# Substitutions in a minibinder against ribosomal protein uL24

A valine ends the target chain, offering a hydrophobic side chain beside backbone atoms that can form hydrogen bonds. The target is large ribosomal subunit protein uL24 from a Chloroflexota bacterium, and the binder is a helical minibinder of 83 residues.

Target sequence: MMKKIKVNDNVLIITGKDKGKKGKVQQVIPKKGKLLIEGLNIYKRHMKSQSETQQAGIIDKEMFVDISNVALIDPNNNEPAKVGISELKDKSKVRINKKTGEVIV

Starting binder: PTRSDWLRMARQVEEITRKVAAESGSPRKAAELRRIGGQFAEALREAARRGDREPSPRVRDLRRQFNGLLKLMLRQLKEERAQ

Nothing here is measured: the structures are predicted, and each outcome is judged by a computed score for the interface. Every variant is made from the reference, the best design so far, and compared with it.

## R81A

The first reference is the starting design, whose placement on the target is too uncertain to assign contacts. Replacing R81 in helix 3 with alanine leaves the score about level. A81 makes no consistent contact with the target.

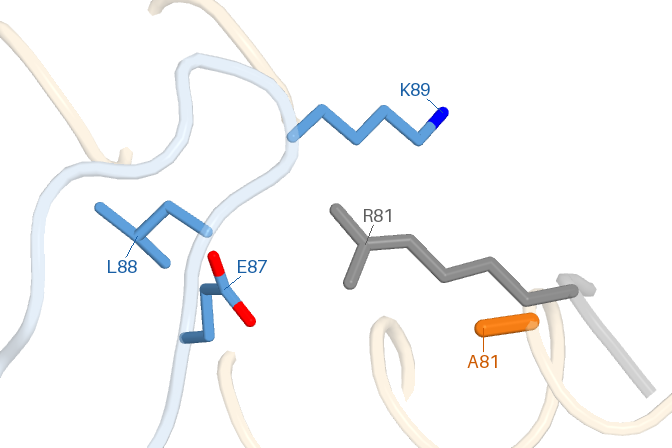
Binder substitution R81A, with the old side chain in gray, the new one in orange and target E87, L88 and K89 in blue. Here and below, any dashes link polar atoms that lie close in one sampled model; only those that persist from model to model count as bonds in the text.

## K19H

Histidine replaces K19 in helix 1, which has no assignable partner. The modelled interface deteriorates. The binder's position stays unresolved, so contacts cannot explain the loss.

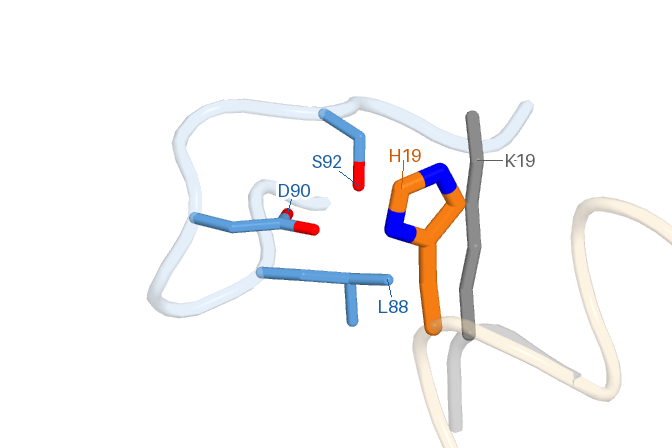
K19H with target L88, D90 and S92.

## R63A

R63 in helix 3, also without reliable contacts, is cut back to alanine. This variant is inferior by the score. It has no dependable placement either, and any benefit of a large side chain here remains conjecture.

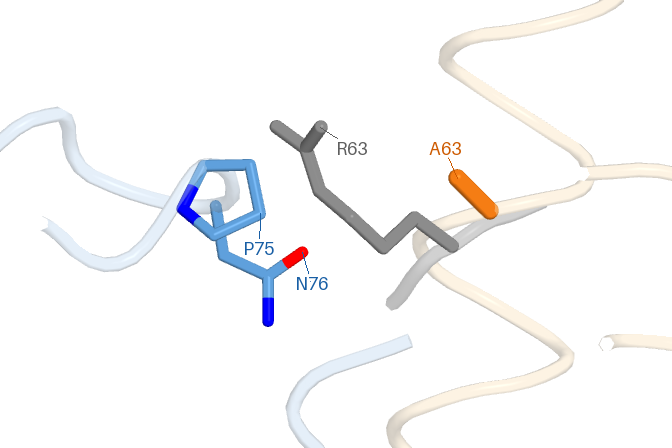
R63A with target P75 and N76.

## N67K

N67 in helix 3, its partners undetermined, becomes a longer, positively charged lysine. The modelled interface deteriorates, and the docking remains too uncertain to show why.

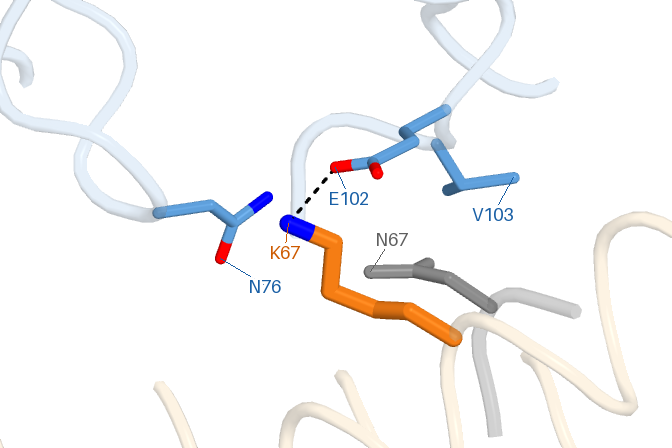
N67K with target N76, E102 and V103.

## N67Y

The same asparagine becomes an aromatic tyrosine. By the score, the result is inferior to the starting design. No trustworthy arrangement emerges to explain it.

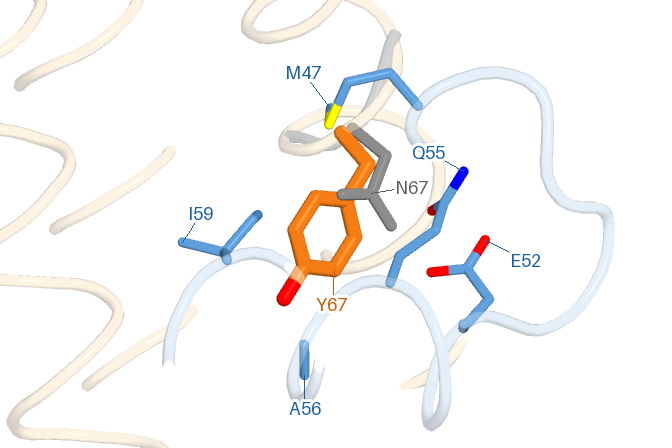
An overlay of N67Y with target M47, E52, Q55, A56 and I59.

## Q12N

Q12 in helix 1, with no defined contacts, is shortened by a methylene group to asparagine. The modelled interface improves, and this variant becomes the reference. N12 rests against target V105, the terminal valine, and hydrogen bonds to its backbone. The shorter, less flexible side chain probably holds its amide in a better position for that bond.

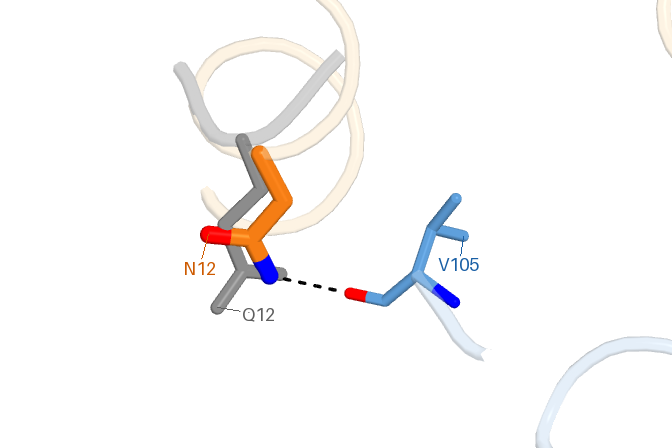
Q12N with target V105.

## N67K on the Q12N background

Lysine again replaces binder N67, which now lies against target E102 and hydrogen bonds to the backbone of target V103. The modelled interface deteriorates sharply. The binder loses its defined placement, suggesting that a positive charge near the glutamate cannot make up for a short amide that fits the backbone.

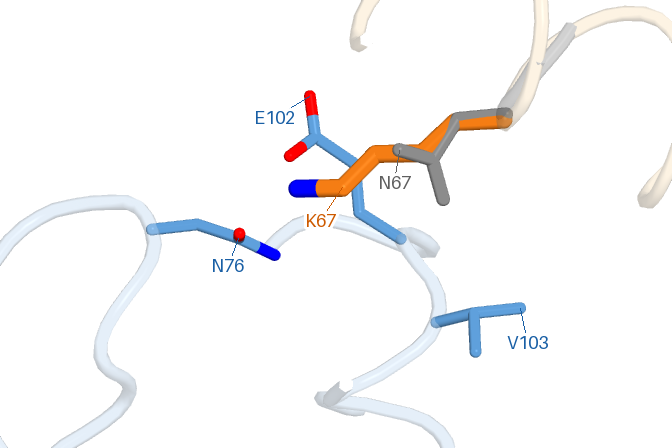
An overlay of N67K with target N76, E102 and V103.

## R63E

Binder R63 contacts target N76 and hydrogen bonds to its backbone. With glutamate in its place, the design is far inferior by the score and can no longer be docked reliably. Glutamate cannot donate that hydrogen bond, and its charge may be repelled by nearby target E102.

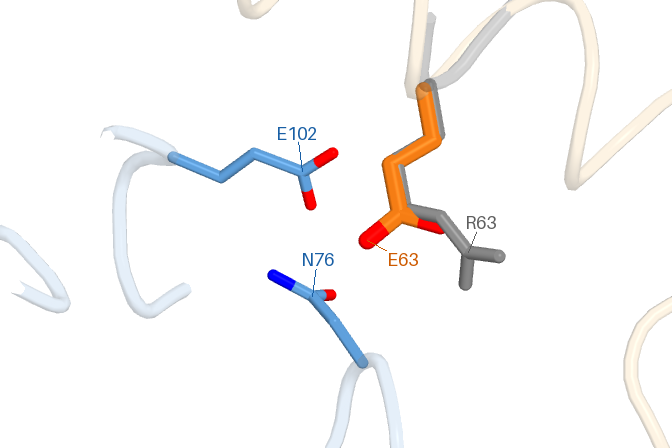
An overlay of R63E with target N76 and E102.

## N67R

Arginine takes the place of binder N67, the partner of target E102 and V103. A large deterioration of the modelled interface follows. The placement becomes uncertain, as with lysine, perhaps because a long side chain does not fit so close to the target backbone.

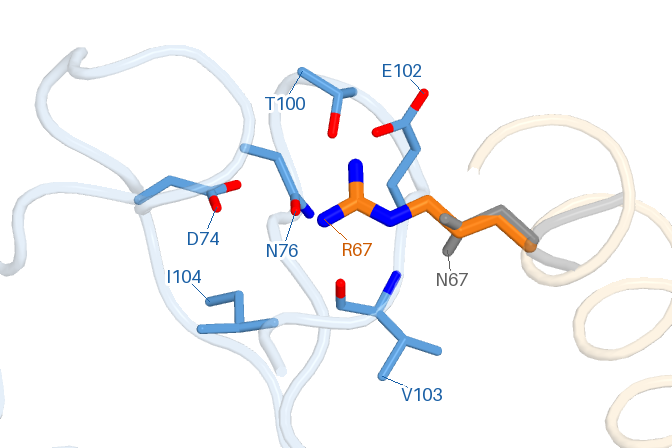
An overlay of N67R with target residues including N76, E102 and V103.

## R63F

Phenylalanine replaces binder R63, which leans on target N76 and bonds to its backbone. The score is essentially unchanged, and the reference keeps arginine. F63 lies against target N76 and E102, while binder F66 gains contact with target V103. Packing by a large side chain may offset the lost bond, which would fit the poorer results with the smaller alanine and glutamate.

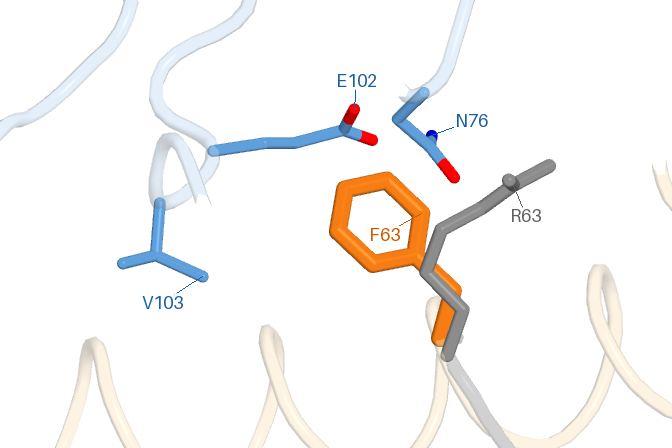
R63F with target N76, E102 and V103.

## K19T

Binder K19, which runs alongside target L88 and S92, becomes threonine. The variant is inferior by the score, and its position on the target is unsettled. Taken with the histidine result, this suggests that lysine's long, flexible reach is useful here.

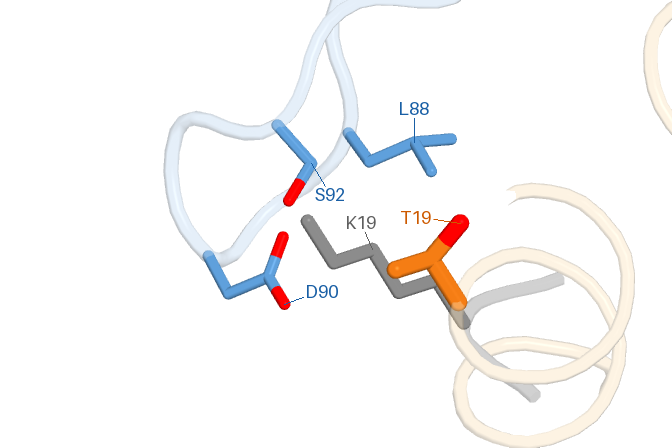
K19T with target L88, D90 and S92.

## R8N

Binder R8 in helix 1 touches target N8 and hydrogen bonds to its backbone. On substitution with asparagine, the modelled interface improves greatly, and R8N joins Q12N in the reference.

The new asparagine only grazes target N8 and V105, but contacts shift elsewhere. Binder S4 and D5 gain hydrogen bonds to target K24 and N10, respectively, and binder F66 meets target V103, while binder R63 loses its bond to the backbone of target N76. Removing the bulky arginine may let the start of helix 1 settle against the target's strands.

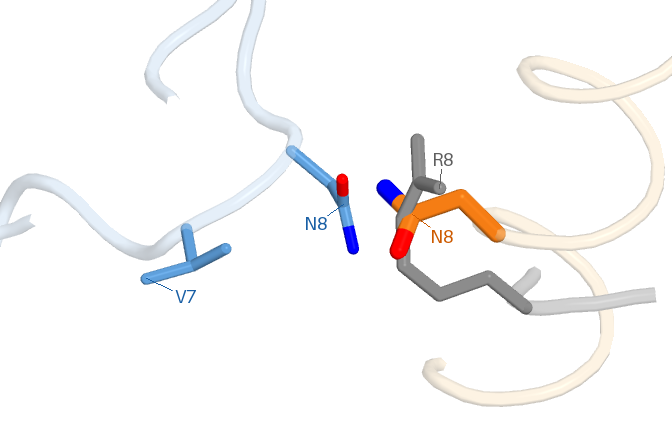
Binder R8N with target V7 and N8.

## S4T

Binder S4 in helix 1, hydrogen bonded to target K24, becomes threonine. The score holds about steady, so serine stays. T4 makes the same bond, suggesting that the hydroxyl does the work and the added methyl matters little.

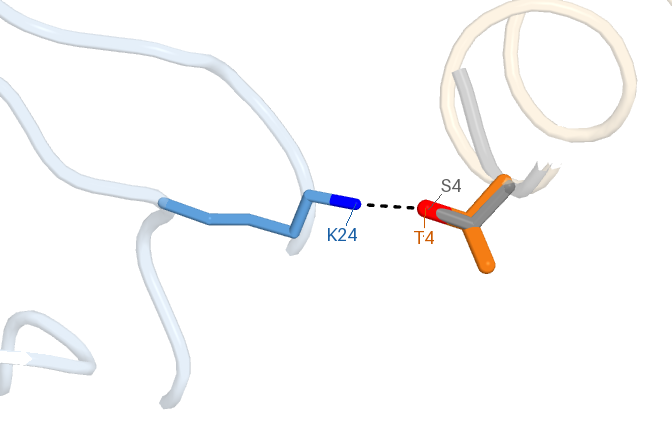
S4T with target K24.

## R81M

Methionine replaces binder R81, which now hydrogen bonds to the backbone of target E87 and L88. This variant is superior by the score and becomes the reference. M81 nestles against target L88 and K89, and binder E80 gains a salt bridge with that lysine.

A flexible hydrophobic side chain plausibly suits the leucine and the aliphatic stretch of the lysine. Alanine may have been too short to do the same, though it was tried on a different background.

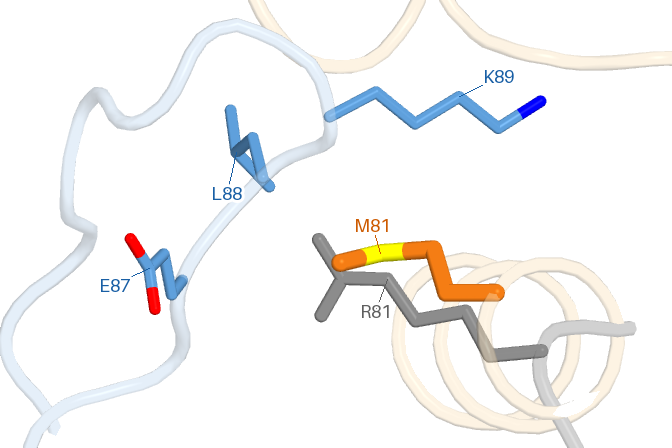
R81M with target E87, L88 and K89.

## N67W

Binder N67, still against target E102 and bonded to the backbone of target V103, becomes tryptophan. The modelled interface deteriorates severely. Yet W67 touches target I96, G101, E102 and V103 and bonds to the backbone of G101, so the contacts alone do not explain the loss. Every replacement tried here is larger than asparagine, which points to a position with little spare room.

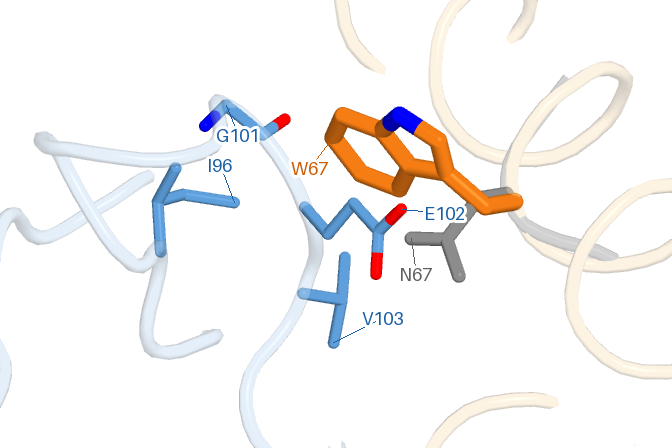
N67W with target I96, G101, E102 and V103.

## R11N

Binder R11 in helix 1 only brushes target N8. Changing it to asparagine makes no appreciable difference to the score, and the substitution is not kept. N11 has no persistent partner, as expected of a position at the margin of the interface.

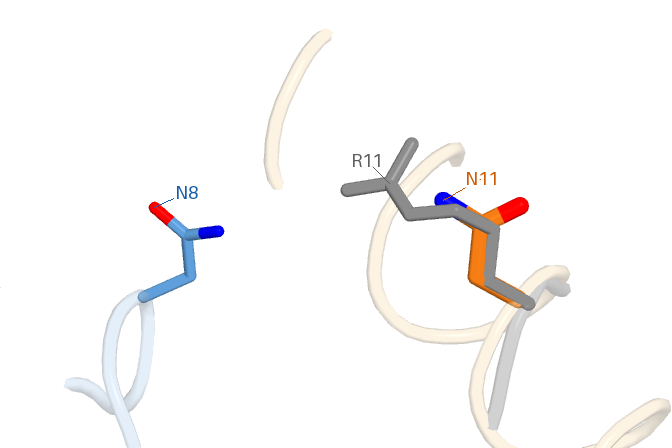
R11N with target N8.

## E23N

Binder E23 in helix 1 contacts target L88 and K89 and hydrogen bonds to the backbone of target K89 and D90, with its negative charge close to that of D90. With asparagine here, the modelled interface improves, and the substitution is carried forward.

N23 keeps the backbone bonds, sits against target L88 and D90, and adds a hydrogen bond to the D90 side chain. Trading charge repulsion for a hydrogen bond is the likely benefit, although other contacts also move. Binder I16 now meets target V103 and V105, and binder K19 bonds to the backbone of target K93. Binder K19 and V20 lose touch with target L88, as does binder F66 with target V103.

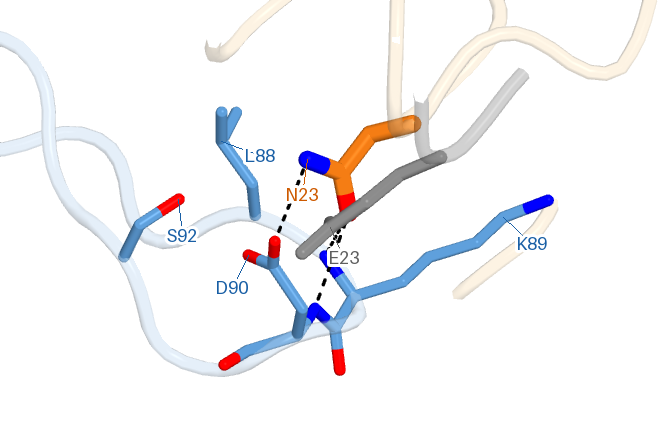
E23N with target L88, K89, D90 and S92.

## N8T

Binder N8, now resting against target N8, becomes threonine. The two designs score about alike, and the reference retains asparagine. T8 makes the same contact, so compactness may matter more here than the amide itself.

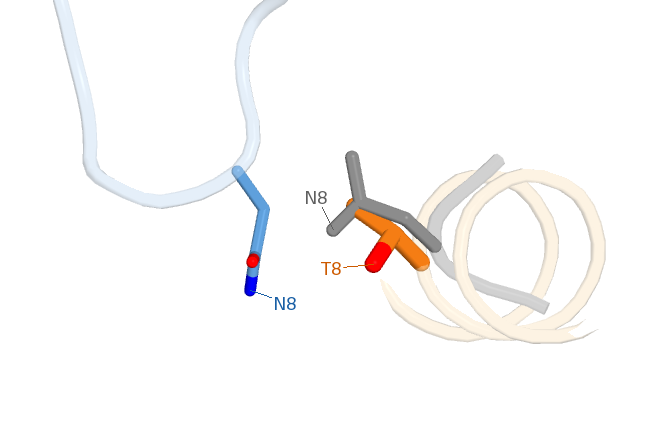
Binder N8T with target N8.

## T2Y

Tyrosine replaces binder T2, a loop residue in faint contact with target K24. The modelled interface is about as good as before, and threonine stays. Y2 finds no lasting contact, probably because it lies outside the binding face.

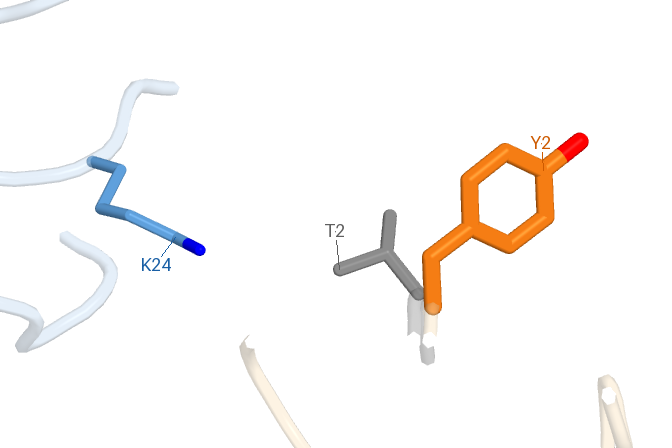
T2Y with target K24.

## The design with R8N, Q12N, E23N and R81M

The best design overall carries these four substitutions. It is far superior to the start by the score, and its interface is predicted with confidence.

Final binder: PTRSDWLNMARNVEEITRKVAANSGSPRKAAELRRIGGQFAEALREAARRGDREPSPRVRDLRRQFNGLLKLMLRQLKEEMAQ

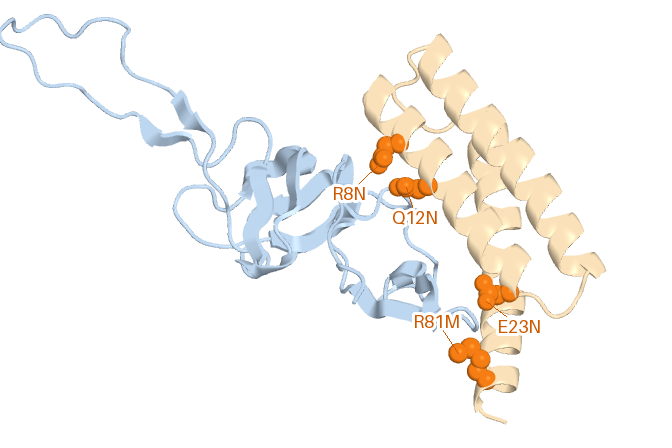
The final complex, with the target in pale blue, the binder in pale orange and the side chains that differ from the start as orange spheres.

## What this target wants from a binder

The predictions favor short, neutral amides where the binder meets the target's loops: N12 at the backbone of target V105, N23 at target K89 and D90, and N67 at target E102, to which it hydrogen bonds in the final model. They also favor a compact residue at binder position 8, apparently allowing a hydroxyl at position 4 and binder D5 to reach target K24 and N10.

Longer side chains are preferred at other binder positions: lysine at 19 beside target S92 and K93, arginine or phenylalanine at 63 against target N76, and methionine at 81 on target L88 and K89, next to the salt bridge from binder E80. In the model, binder V13, I16, L70, L74 and L77 cover the hydrophobic target residues V105, V103, V94 and L88, though no variant tests them.

The predictions disfavor larger residues at binder position 67, arginine at 8, glutamine at 12, histidine or threonine at 19, and alanine at 63. They also argue against glutamate at 23 or 63, near the acidic target residues D90 and E102.